Reading a designed minibinder against a CsoR family transcriptional regulator

A phenylalanine near the C-terminal end of the target gives this site its character: together with a second phenylalanine and the final methionine, it forms a greasy patch bordered by charged residues. The target is a CsoR family transcriptional regulator from Atopobiaceae, and the sequence shown may be one domain of it.

Target sequence: MDEKDACPHCGALKHTPRAPELKRDVTRRINRAIGQLNGIRAMVEEDRYCGEVLTQLAAVESAVKAISREVMRDHLETCVVERIQAGDTEVTDEVMDLFRKFM

The binder is a minibinder of 79 residues, and the first parent is the starting design.

Starting design: MSRVEEVFERLLHRVLRFIRELRRGGRPKLSEILQEAIMLLLKVLAVLIRSYPIEEEDRRRLARLLREAEDEFEEAARQ

The two are predicted to dock like this:
């Protein structure tokens, strides 16, 4: 059942469909960022103008931050919610460890 | 209190302490990702506290903790 794409808003209650969709979306964004970085590396190797290189680096940084926010949002809205509802007190330490990683 | 209520309370206390320590430690800026993570967690907790069957006295206590955490977060985000 859940192998056939379910309602996008049901991710917290339908883990399997959400994990494949998240994986595909995140992977696609990562692949795009890799392509951008490859282009930037070529620009550096060609001694392109530094302002141009910095502009492209800023774009990649923004793209990577967007990926991080998507992964973090999914984790909080699905896995953390489930563990809270199950009374799993260990999720508390996991959440605080996550916060420390993004300080 | 139930196991779930224990998680609510523990998490709220840890988040509140975390935010207070950040403000006291002289780190006025939160990263954008951290701000979003804290905001999302507080929103999730607000929904769960409202929807989970909790005795009114306990619900009122948890709601107060949530408000304290929200206030501290707003101050930390404002720098």
């Amino acid at each position: 059942m859940d192998e056939k794409d379910a309602c996008p808003h049901c991710g917290a209650l339908k883990h399997t469909p959400r994990a494949p969709e998240l994986k595909r979306d995140v992977t696609r964004r990562i692949n795009r960022a890799i392509g951008q970085l490859n282009g930037i590396r070529a620009m550096v190797e060609e001694d392109r103008y530094c302002g141009e290189v910095l502009t492209q680096l800023a774009a990649v940084e923004s793209a990577v931050k967007a990926i991080s926010r998507e992964v973090m949002r999914d984790h909080l809205e699905t896995c953390v919610v489930e563990r809270i509802q199950a009374g799993d007190t260990e999720v508390t330490d996991e959440v605080m460890d996550l916060f420390r990683k993004f300080m | 209190m139930s196991r779930v209520e224990e998680v609510f309370e523990r998490l709220l206390h840890r988040v509140l302490r975390f935010i207070r320590e950040l403000r006291r430690g002289g780190r006025p800026k939160l990263s954008e990702i951290l701000q979003e993570a804290i905001m999302l967690l507080l929103k999730v907790l607000a929904v769960l506290i409202r929807s989970y069957p909790i005795e009114e006295e306990d619900r009122r206590r948890l709601a107060r903790l949530l408000r304290e955490a929200e206030d501290e977060f707003e101050e930390a985000a404002r720098q």

Those target residues are F99, F102 and M103. In the starting model, binder residues F18 and L34 cover much of this patch. Helix 2 of the binder then runs past target residues R69, M72, R73 and L76, while helix 1 follows I84, T89, T92 and M96. Binder E36 pairs with target R69, and binder R14 with target D93. Structures and outcomes alike are computed predictions; none has been tested at the bench.

The first mutant carries V7→D, near the start of helix 1. It ranks far lower than the parent, which stays in place. V7 rests against target I84, G87 and T89, a largely nonpolar spot. The model of the mutant is too uncertain for its contacts to be read, but a likely reason is that a charged aspartate is poorly suited to sitting beside I84.

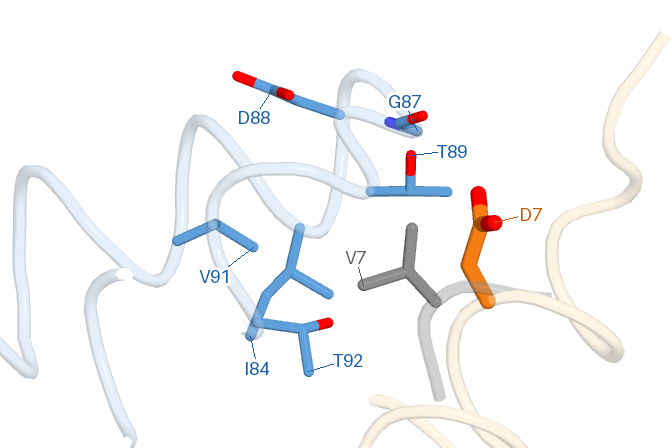
V7→D laid onto the parent's pose, with the old side chain in gray, the new one in orange and target residues I84, G87, D88, T89, V91 and T92 in blue. Throughout, dashed lines are the polar contacts of just the one model drawn; the text goes by what most predictions agree on, which may be fewer bonds.

Next comes L48→W, towards the end of helix 2. Predicted binding is essentially unchanged, and the parent is kept. L48 touches target I84 and Q85, whereas W48 holds only Q85. Binder V4 picks up I84 and binder Y52 reaches Q85, so neighbors may make up for what the tryptophan gives away.

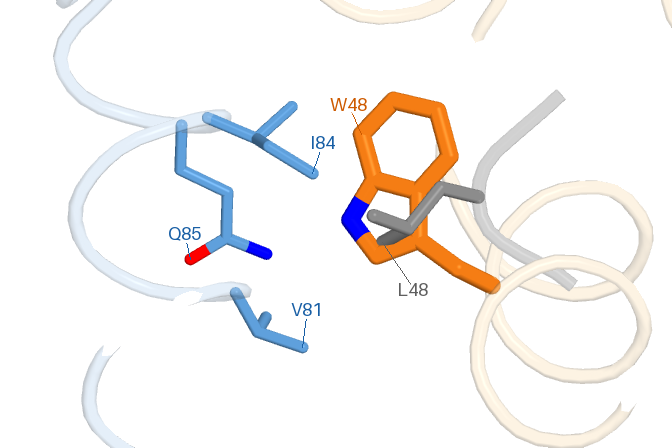
L48→W beside target residues V81, I84 and Q85.

At the start of helix 2, the replacement is I33→V. This mutant ranks higher and becomes the new parent. I33 meets only target F102, while V33 meets K65, S68, R69 and F102; binder L40 also gains target E77. The shorter side chain probably lets the helix settle closer to the target here.

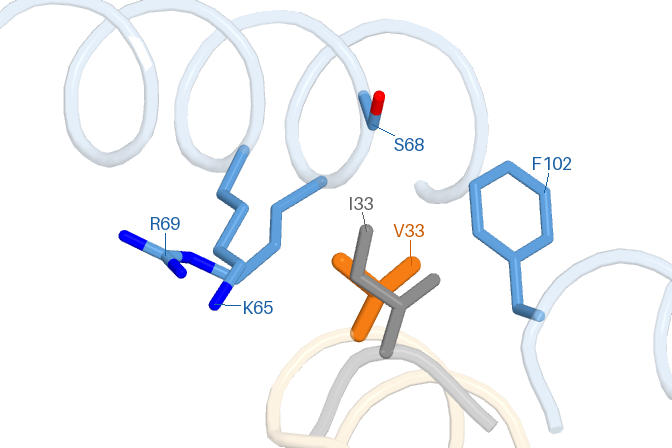
I33→V beside target residues K65, S68, R69 and F102.

A37→V adds bulk in the middle of helix 2. The mutant ranks far lower, so the parent remains. Both side chains touch target M72 and F99, yet elsewhere V33 loses S68 and R69, and F18 loses M96. The added size seems to cost more around it than it earns, as if there were little spare room at this position.

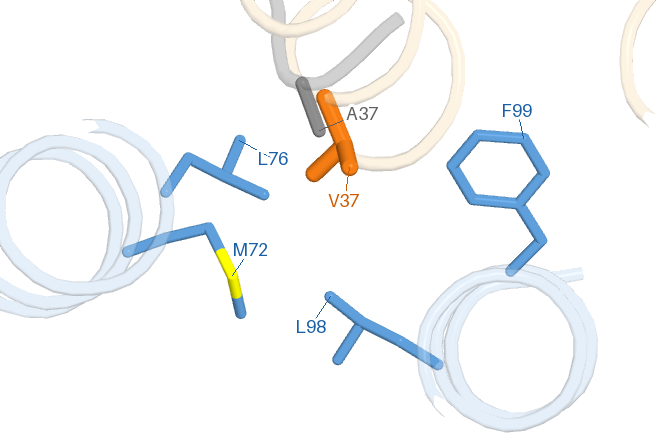
A37→V beside target residues M72, L76, L98 and F99.

Position 48 returns with L48→S. In silico the mutant underperforms the parent, which is retained. S48 has no lasting contact with the target, so both I84 and Q85 are given up. V44 and Y52 gain touches on E77 and Q85, but E6 loses T89 and L40 loses E77. A small polar side chain probably cannot replace leucine's greasy surface.

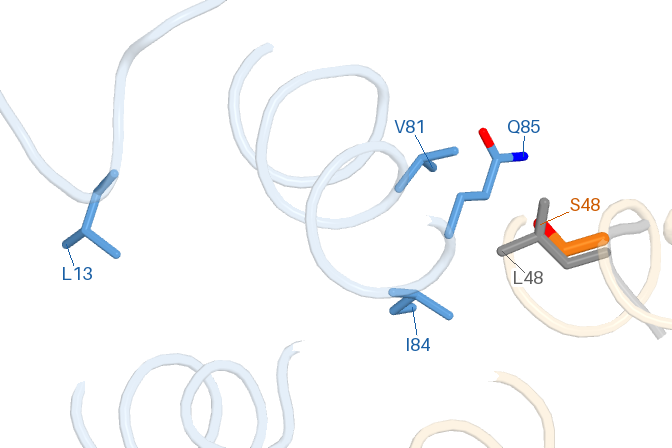
L48→S beside target residues L13, V81, I84 and Q85.

L48→Y puts an aromatic ring with a hydroxyl group at the same place. Predicted binding is strongly reduced, and the parent does not change. Y48 touches target V81 and Q85 and forms a hydrogen bond to Q85, but I84 is lost, as is binder E6's contact with T89. Those losses look too modest to explain so large a drop, particularly as tryptophan also gives up I84 without harm.

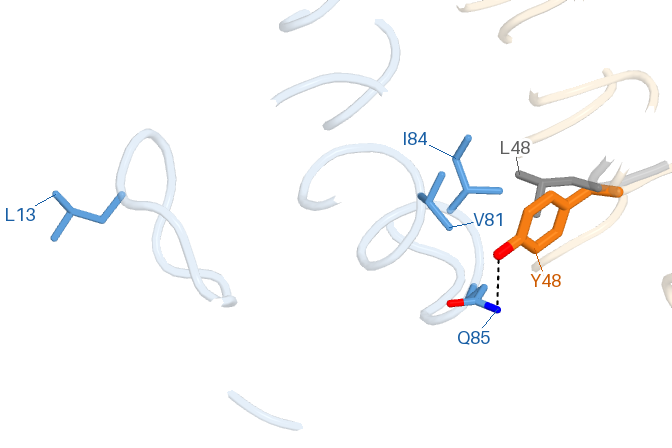
L48→Y beside target residues L13, V81, I84 and Q85.

Three replacements arrive together in F8→W + E36→L + S51→K. The mutant ranks far lower, leaving the parent in place. W8 still meets target I84, and position 51 has no steady target contact before or after. At position 36, the salt bridge to target R69 disappears and leucine leaves only a slight touch. Losing a charge partner for an arginine is a plausible contributor, but the trio cannot be separated.

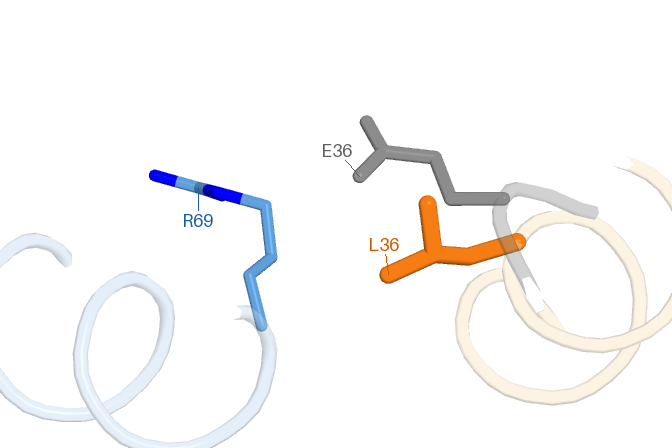
E36→L beside target residue R69.

In L40→T, a greasy side chain in the middle of helix 2 gives way to a smaller, partly polar one. The mutant outperforms the parent in silico and takes its place. T40 keeps all of leucine's partners, target R73, L76 and E77, while V44 gains E77 and L48 gains V81. Threonine may simply be more at ease between two charged residues.

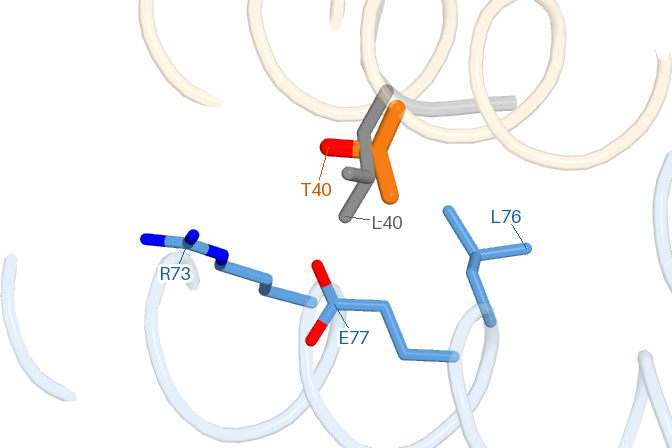
L40→T beside target residues R73, L76 and E77.

R27→M lies in the loop between the helices. Predicted binding is about the same, and the parent carries on. Arginine and methionine alike make only a marginal contact with target M103, so the position appears to matter little to the interface.

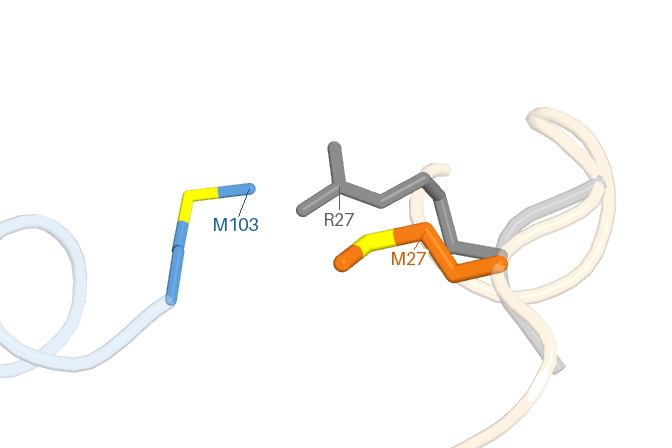
R27→M beside target residue M103.

A37→V is tried again, now in a parent that carries V33 and T40. It ranks far lower here too, and the parent stands. This time V37 gains L98 and F102 while keeping M72 and F99, but V33 again loses S68 and R69, and F18 again loses M96. More contact at position 37 itself does not rescue the mutant, which fits the idea that the extra bulk disturbs its surroundings.

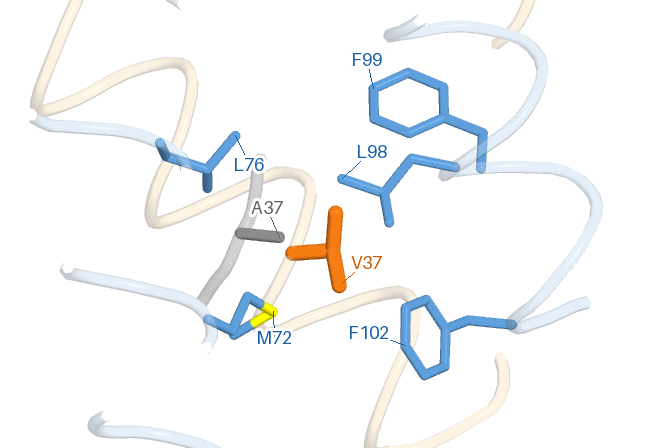
A37→V beside target residues M72, L76, L98, F99 and F102.

The pair V4→A + E32→D trims one side chain near the start of each helix. It ranks level with the parent, which is kept. A4 still touches target Q85. D32 loses E32's salt bridge with R69, perhaps because its side chain is shorter. The side chain of binder R3 also gives up its hydrogen bond to the backbone of G87, and L48 loses V81. None of these losses shows in the ranking, though opposing effects within the pair could be hidden.

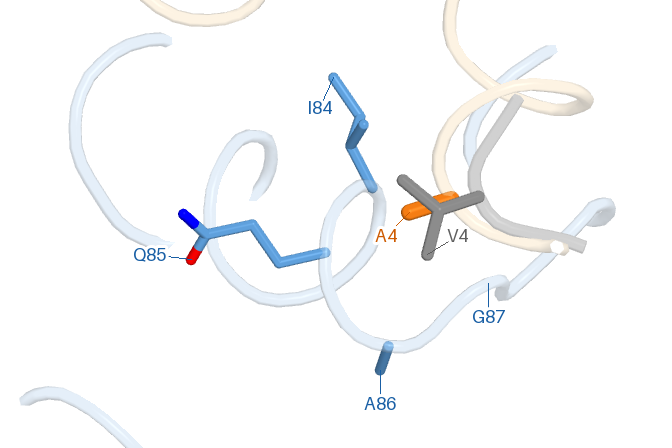
V4→A beside target residues I84, Q85, A86 and G87.

V15→L + F18→S + L48→M changes two positions in helix 1 and one in helix 2. The mutant ranks lower, and the parent holds. L15 firms up a contact with target F99, and M48 keeps V81, I84 and Q85. S18, however, has only traces of F18's contacts with M96 and M103 and none with F99. Exchanging an aromatic ring for a small polar group in a greasy patch is the likeliest cost, although no mutant isolates it.

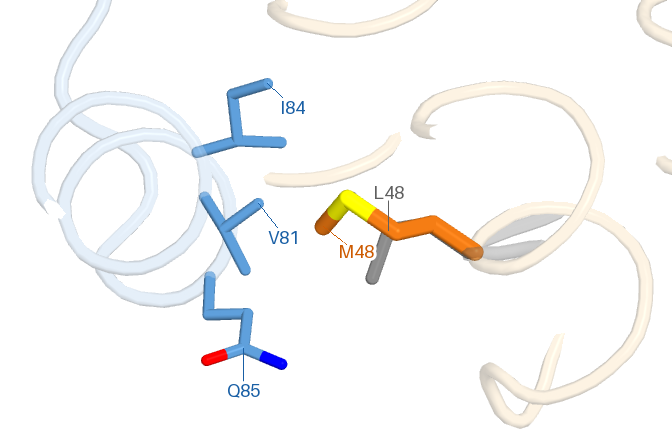
L48→M beside target residues V81, I84 and Q85.

V7→L keeps position 7 greasy but makes it longer. Predicted binding is unchanged, and so is the parent. L7 retains target I84, G87, D88 and T89 and adds V91. Against that, R3 loses its hydrogen bond to the backbone of G87, and L34 loses F102. The gain and the losses may cancel out.

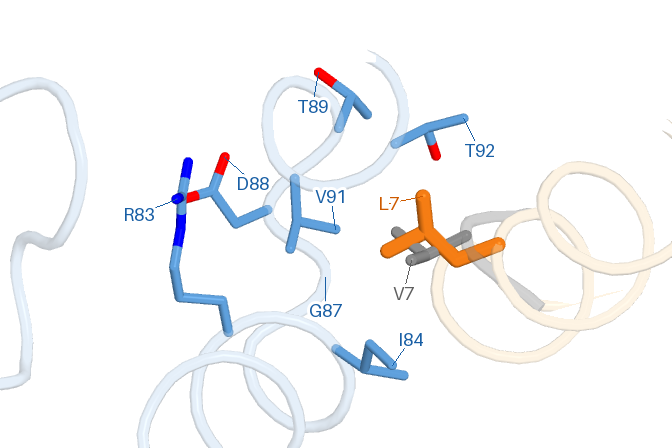
V7→L beside target residues R83, I84, G87, D88, T89, V91 and T92.

V4→A comes back in new company, as V4→A + G25→Q + Y52→E. This mutant ranks higher and becomes the parent. A4 stays on target Q85, Q25 brushes M103, and E52 forms a hydrogen bond to Q85 where Y52 has no steady contact. R3's hydrogen bond to G87 and L48's contact with V81 are lost. The new polar contact at Q85 may help, but the improvement belongs to the three replacements jointly.

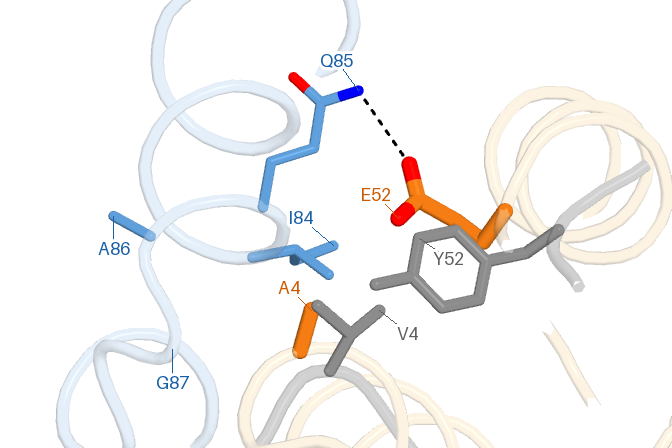
V4→A and Y52→E beside target residues I84, Q85, A86 and G87.

V33→K + L34→Y alters two neighbors at the start of helix 2. The mutant ranks far lower, and the parent is unchanged. V33 lies against target K65, S68, R69 and F102, and L34 against F99, F102 and M103. The mutant's modeled placement is too unsure to interpret. A lysine brought near K65 and R69 would face like charge, a plausible problem, but the tyrosine's share is unknown.

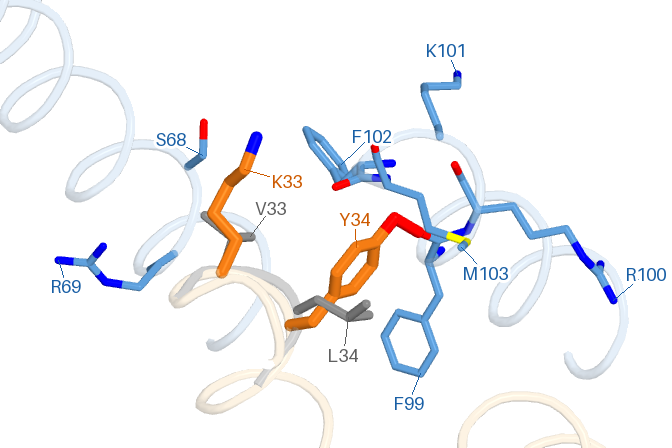
V33→K and L34→Y beside target residues S68, R69, F99, R100, K101, F102 and M103.

F8→I + E36→D shortens two side chains, one in each helix. The mutant outperforms its parent in silico and is carried forward. I8 has only a faint contact with target I84. D36 keeps the salt bridge with R69 but drops the one E36 also makes with R73. Nearby, R3 gains A86, A4 trades Q85 for I84, and E6 gains T89, while R10 loses T92. The closer fit at this end of helix 1 may contribute, but the two replacements cannot be told apart.

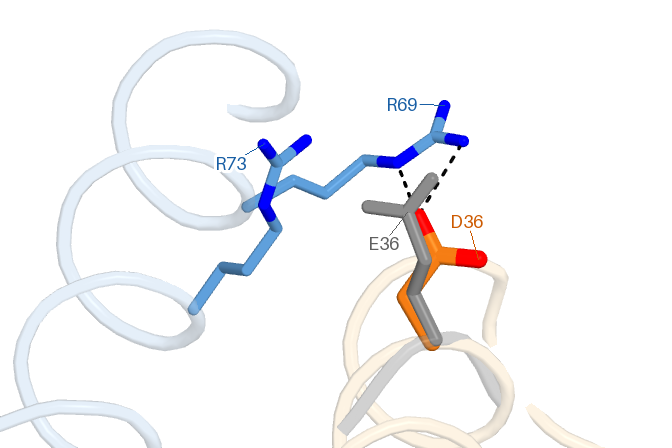
E36→D beside target residues R69 and R73.

That last parent is the overall best. It carries V4→A, F8→I, G25→Q, I33→V, E36→D, L40→T and Y52→E, and is predicted to rank far higher than the starting design.

Final design: MSRAEEVIERLLHRVLRFIRELRRQGRPKLSEVLQDAIMTLLKVLAVLIRSEPIEEEDRRRLARLLREAEDEFEEAARQ

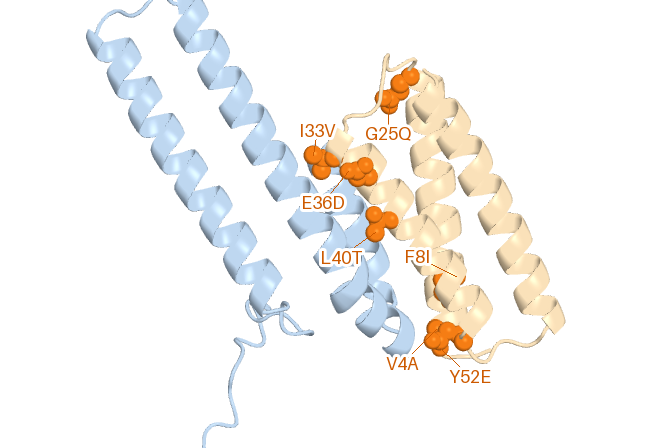
The whole final complex, with the target in pale blue, the binder in pale orange and the side chains that differ from the start as orange spheres.

What does this target want from a binder? The predictions favor greasy side chains over F99, F102 and M103, supplied here by F18 and L34; polar or charged changes there appear only in losing combinations, so the warning is reasonable but not isolated. Position 33 favors valine over isoleucine. Position 37 favors small alanine, since valine fails in two different parents. Position 40 prefers threonine to leucine beside R73 and E77. Facing R69, an acid at position 36 looks valuable: aspartate appears in a winning pair, leucine in a losing trio. Near I84, position 7 accepts valine or leucine but not aspartate. Position 48 is well served by leucine; tryptophan is tolerated, while serine and tyrosine are best avoided. Alanine at position 4 and glutamate at position 52 are compatible with improvement, though their own shares remain unknown. The salt bridge from R14 to D93 persists in the final model, but no replacement tests it.